Biochemist: The target is a nuclear transport factor 2 family protein from an Acidobacteriota bacterium, possibly just one domain of it. Its sequence is: MDSTVAALYDVISGPAGKRDWDRFRSLFIPGARLIPTGPRPTGEVGSRVLTIEDYVQRAGAAFEKQGFFEREASRRLERFGNIAHIFSTYESRHAKDDAKPFQRGINSIQLMNDGKRWWVVTIFWQGEDEKNPLPAEYLRTRN

The starting binder is an antibody Fv: VH: QVQLQQSGAELVRPGTSVKVSCKASGYTFTSHYIEWIKQRPGQGLEWIGVIDPDDGKANYNEKFRVKATLTADKSSSTAYMQLSSLTSDDSAVYFCARDYPDYWGQGTLVTVSA VL: DIVMTQAAPSVPVTPGESVSISCRSSKSVMFFDFGNYGFWFLQRPGQSPQVLIYRAPNPASGVPDRFSGSGSGTAFTLRISRVEAEDVGVYYCMQQFMYPYTFGSGTRLEIK

Where does it sit?

Structural biologist: Across a charged loop around K100, an aromatic patch including F102, an acidic stretch from E128 to E130, and the segment around P39. Binder residues carry HC or LC, for heavy or light chain, and are numbered sequentially along each chain; unlabelled residues are the target's. All structures and effects here come from computation, with no experimental measurement.

Biochemist: Is LC M30I/Q96L/Y99P predicted to bind better than the starting design, worse, or the same?

Structural biologist: Far worse, with no reliable pose. LC M30 has no steady contact, but LC Q96 hydrogen-bonds to K100, while LC Y99 rests against D98 and bonds to the K100 backbone. Leucine and proline side chains cannot make those bonds, which may explain the loss, though the three mutations are not separated.

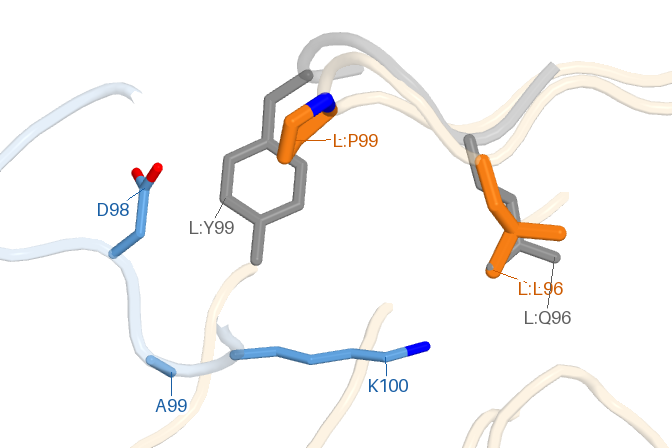
LC Y99P and Q96L beside D98, A99 and K100, with old side chains gray, new ones orange and target residues blue. Throughout, dashed lines are the polar contacts of just the one model drawn; the text follows the consensus of the predictions, so the two can differ.

Biochemist: Is HC D54K/Y100R a predicted improvement on the running best, still the starting design?

Structural biologist: No, roughly equal. HC 54 makes no steady contact either way. HC Y100 only grazes K100 and E128, whereas arginine forms salt bridges with E128 and E130. The charges match, but exposed salt bridges often barely repay the cost of shedding water. Neither mutation is kept.

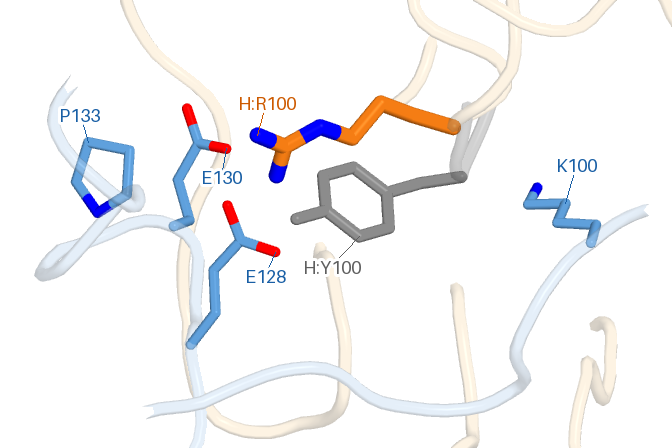
HC Y100R with K100, E128, E130 and P133.

Biochemist: In which direction does LC P59F/Y99R push predicted binding?

Structural biologist: Downward, and the pose becomes uncertain. LC P59 only brushes E130, but proline may help shape its loop. Arginine at LC 99 could in principle pair with D98, yet it removes the ring and brings positive charge toward K100. Either mutation could be responsible.

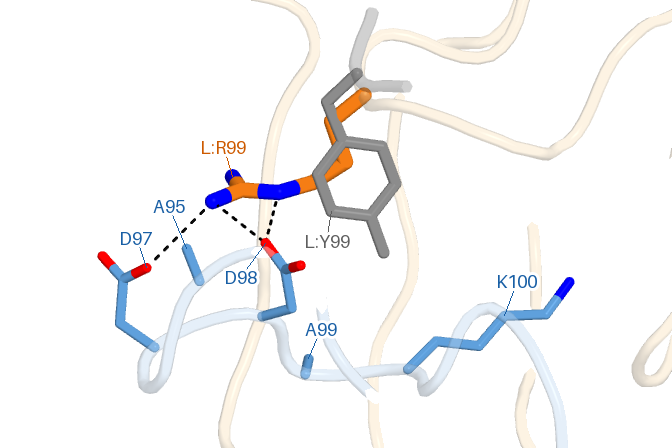
LC Y99R with A95, D97, D98, A99 and K100.

Biochemist: True or false: LC F97Y would cost the binder some predicted binding.

Structural biologist: False; it is retained. Both rings lie against H94 and keep a backbone hydrogen bond with it, while tyrosine trades contact with Q66 for F102. The added hydroxyl finds no evident partner, and the starting design stays the running best.

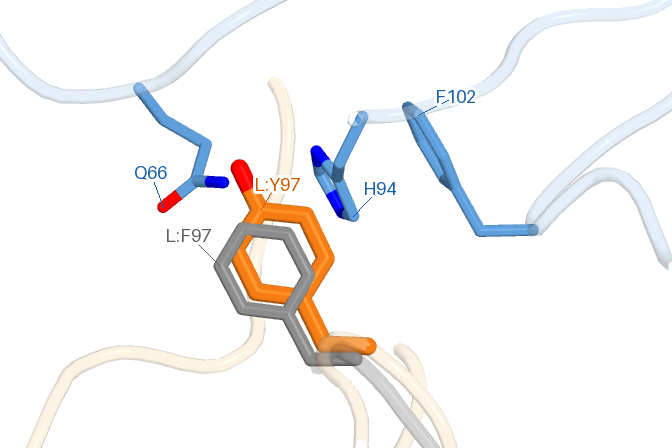
LC F97Y with Q66, H94 and F102.

Biochemist: Consider LC A60N/Y99K. Does it raise, lower or preserve modelled binding?

Structural biologist: It lowers it sharply, leaving no trustworthy pose. LC A60 has only a glancing contact with E130, so suspicion falls on again losing LC Y99's hold on D98 and K100. An effect of the asparagine cannot be excluded.

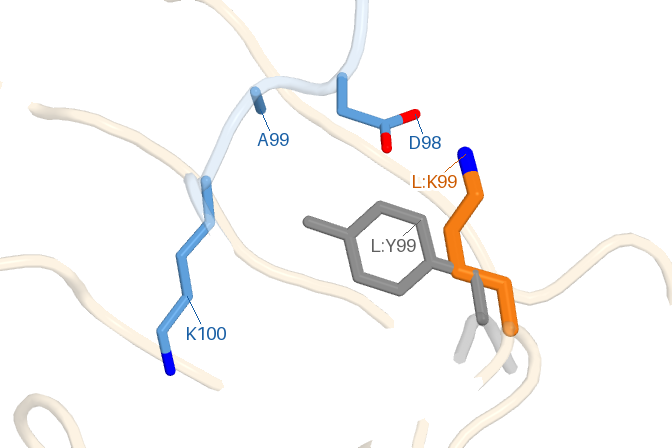
LC Y99K with D98, A99 and K100, the variant laid onto the earlier design's pose.

Biochemist: Is predicted binding lost with HC Y100F and LC F32N/Y99H?

Structural biologist: Yes, it declines, and the placement is unreliable. HC Y100 has little contact to lose, but LC F32 nestles against L50, Y55, R58 and A59, a surface that small, polar asparagine would cover poorly. Histidine at LC 99 is shorter than tyrosine and probably cannot reach the K100 backbone. Every variant replacing LC Y99 has fared worse, though always with other mutations present.

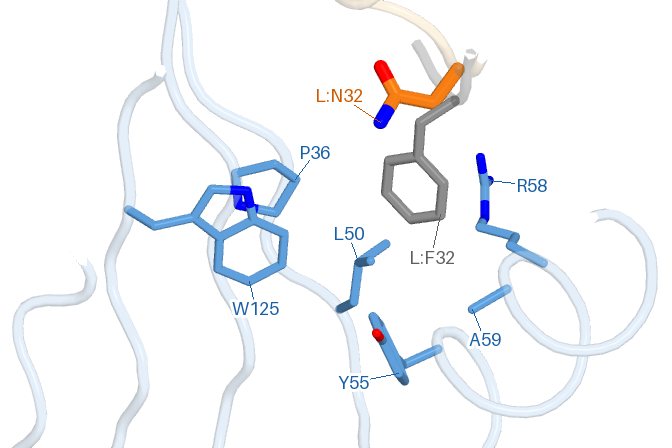
LC F32N with P36, L50, Y55, R58, A59 and W125.

Biochemist: Is HC D102R expected to be better than the running best, worse, or the same?

Structural biologist: About the same, so it is not kept. The aspartate has no steady partner; arginine lies against E130 and forms a salt bridge. Meanwhile HC D99 and LC Q96 lose their hydrogen bonds to K100, and LC P57 leaves P41, so gains and losses may cancel.

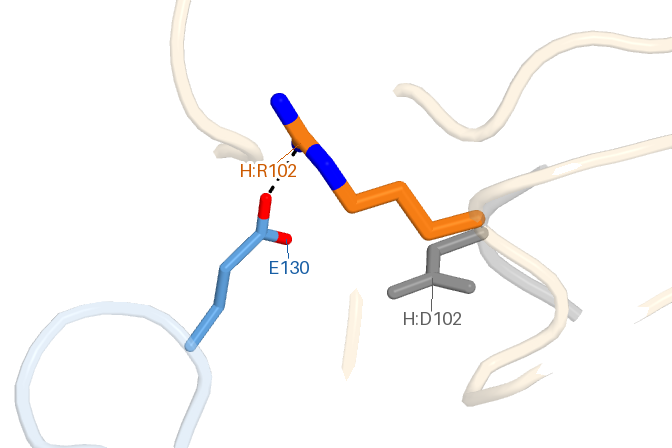
HC D102R with E130.

Biochemist: Does HC D54K with LC A60S/F97W improve on the running best in the predictions?

Structural biologist: Yes, and all three carry forward. Serine at LC 60 turns a faint touch on E130 into a hydrogen bond, a natural role for a hydroxyl beside a carboxylate. Tryptophan at LC 97 keeps the backbone bond to H94 and lays its broad ring against H94 and F102, giving up Q66. HC 54 still makes no steady contact, and the LC Q96 bond to K100 drops out. This trial alone cannot divide the credit.

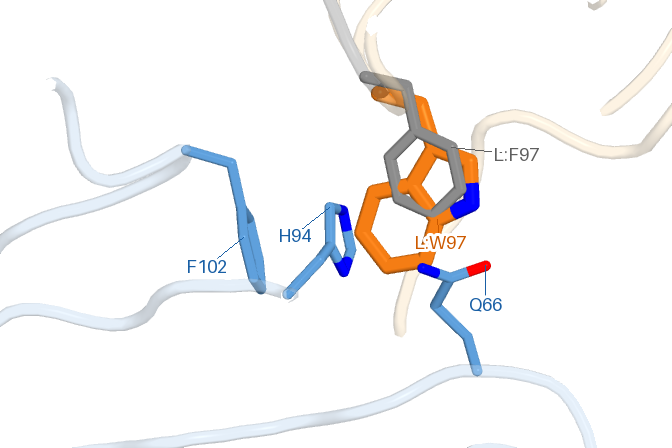
LC F97W with Q66, H94 and F102.

Biochemist: Which way does LC P57L move computed binding?

Structural biologist: Nowhere; it stays put. The proline sits against P41, leucine makes no steady contact, and neighboring LC N58 slips off P39. That packing appears dispensable, but with nothing gained, the proline stays.

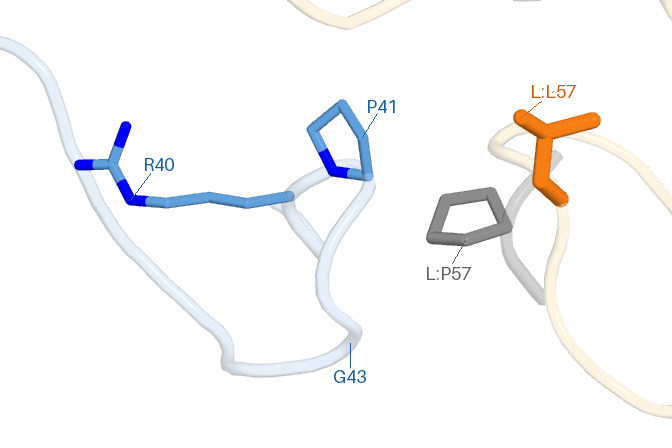
LC P57L with R40, P41 and G43.

Biochemist: True or false: HC K57Y with LC F34D/Y54E would weaken predicted binding.

Structural biologist: True, severely, and no dependable pose emerges. HC K57 touches A99, and LC F34 covers P36, G38, P39 and R40. LC Y54, a framework residue, rests on D129 and E130 and bonds to the K131 backbone. Glutamate there would face like charges, and aspartate at LC 34 would meet a largely nonpolar surface. Both are plausible causes, but neither is isolated.

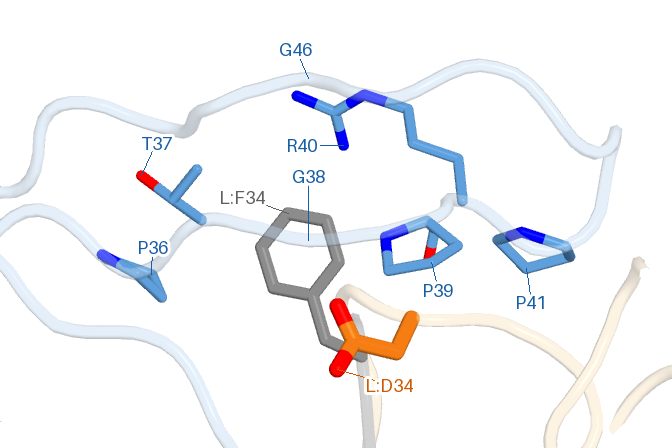
LC F34D with P36, T37, G38, P39, R40, P41 and G46, the variant laid onto the earlier design's pose.

Biochemist: Take LC P57K. Is modelled binding raised, lowered or preserved?

Structural biologist: Greatly lowered, with no settled pose. Leucine is tolerated here despite losing P41, so that contact is unlikely to be the reason. Lysine's positive charge, close to R40, is a likelier cause.

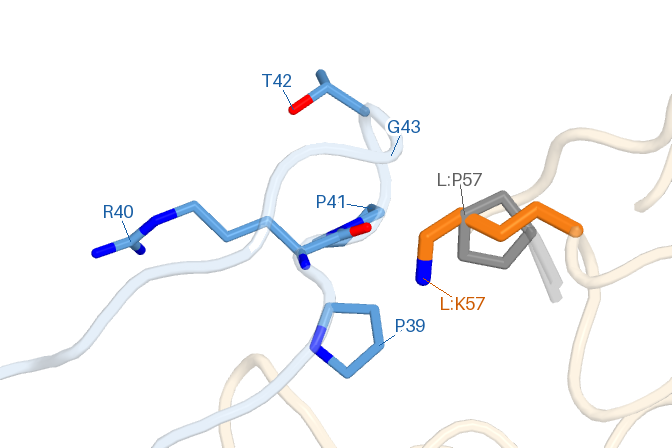
LC P57K with P39, R40, P41, T42 and G43.

Biochemist: Is predicted binding lost with the reversion LC W97F?

Structural biologist: Yes, it declines, so tryptophan stays. Phenylalanine keeps the same partners, H94 and F102, and the backbone bond, although LC F31 loses A62 and F63. The contacts do not fully explain the drop; the larger ring may fill the space better. This single mutation does support a share for tryptophan in the earlier gain.

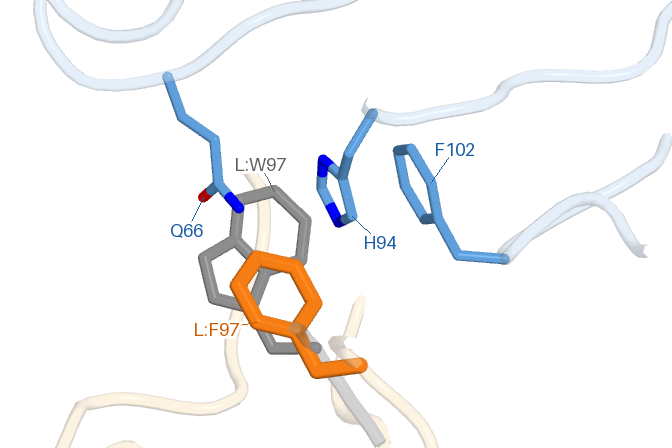
LC W97F with Q66, H94 and F102.

Biochemist: How does LC F34G compare with the running best in predicted binding: better, worse or the same?

Structural biologist: Far better, and it is carried forward. Glycine gives up all the ring's packing on P36, G38, P39 and R40. Elsewhere, LC F31 shifts from A62 and F63 to F102 and Q103, HC Y100 gains a hydrogen bond to the E130 backbone, and LC D33 loses its salt bridge with R48. Removing bulk, or freeing the backbone, perhaps lets the loop settle more favorably. A residue that touches the target is not necessarily helping.

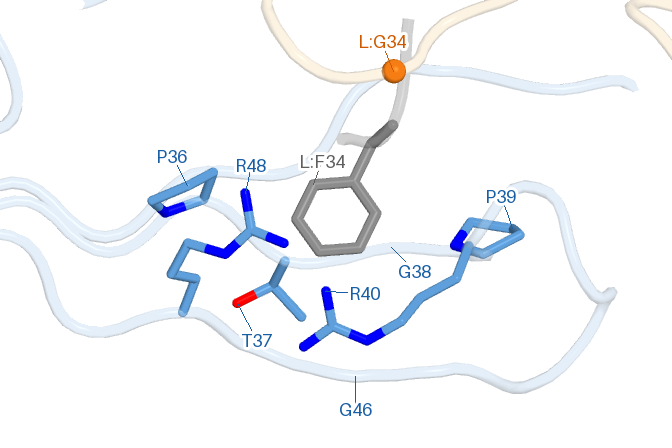
LC F34G with P36, T37, G38, P39, R40, G46 and R48.

Biochemist: Is HC D102R with LC N58F a predicted improvement on the running best?

Structural biologist: Yes, an improvement, and both are kept. LC N58 only skims P39, whereas phenylalanine spreads over P39, R40 and P41; proline rings and the stem of arginine suit an aromatic face. HC 102 swaps one like-charge neighbor for another: E130 for the aspartate, K100 for the arginine. HC D99 exchanges its backbone bond to K100 for a salt bridge, and HC Y100 loses its bonds to the D129 and E130 backbone. Since HC D102R alone is neutral in the starting design, the phenylalanine is the likelier contributor, though that is an inference.

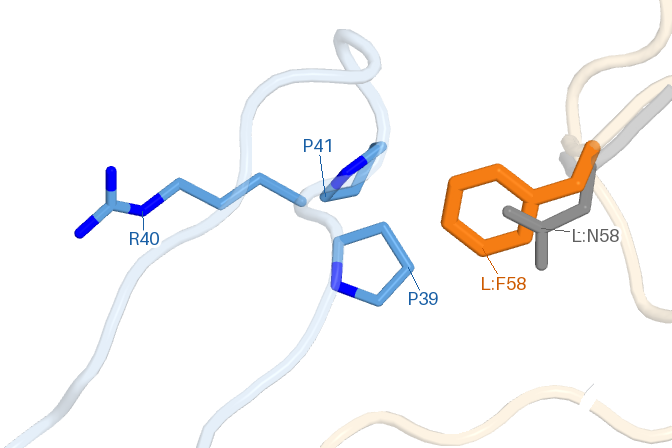
LC N58F with P39, R40 and P41.

Biochemist: Which design comes out best overall?

Structural biologist: That one, with HC D54K/D102R and LC F34G/N58F/A60S/F97W. It has a confidently modelled interface and is predicted to bind far better than the start. Its sequence is: VH: QVQLQQSGAELVRPGTSVKVSCKASGYTFTSHYIEWIKQRPGQGLEWIGVIDPKDGKANYNEKFRVKATLTADKSSSTAYMQLSSLTSDDSAVYFCARDYPRYWGQGTLVTVSA VL: DIVMTQAAPSVPVTPGESVSISCRSSKSVMFFDGGNYGFWFLQRPGQSPQVLIYRAPFPSSGVPDRFSGSGSGTAFTLRISRVEAEDVGVYYCMQQWMYPYTFGSGTRLEIK

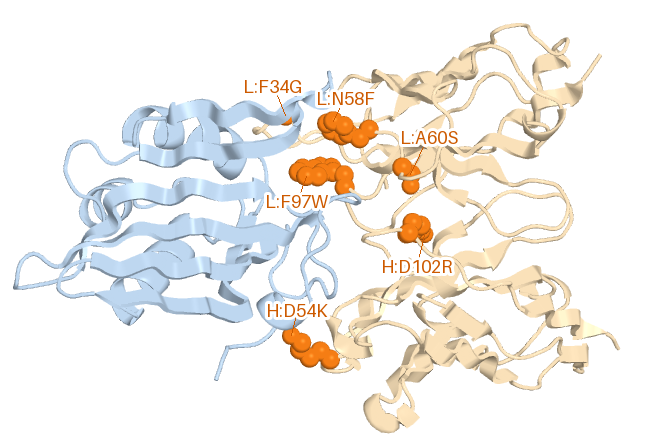
The whole final complex, with the target pale blue, the binder pale orange and side chains that differ from the start as orange spheres.

Biochemist: So what does this target want from a binder?

Structural biologist: The predictions favor surrounding K100 with acidic and hydrogen-bonding partners: HC E35, HC D99, LC Q96 and LC Y99, with HC Y33 packed alongside. They favor aromatics at LC 31 and LC 37 against F102, at LC 32 against the helix bearing R58, and at LC 97, preferably tryptophan, against H94 and F102. Glycine at LC 34 gives the clearest single gain. Phenylalanine at LC 58 over P39 to P41 and serine at LC 60 beside E130 also look suitable, though neither is tested alone.

They disfavor lysine at LC 57 and, less certainly because the mutations come in groups, replacing LC Y99, making LC 32 small and polar, or putting acids at LC 34 and LC 54. Adding salt bridges to E128 and E130 brings no predicted gain in itself.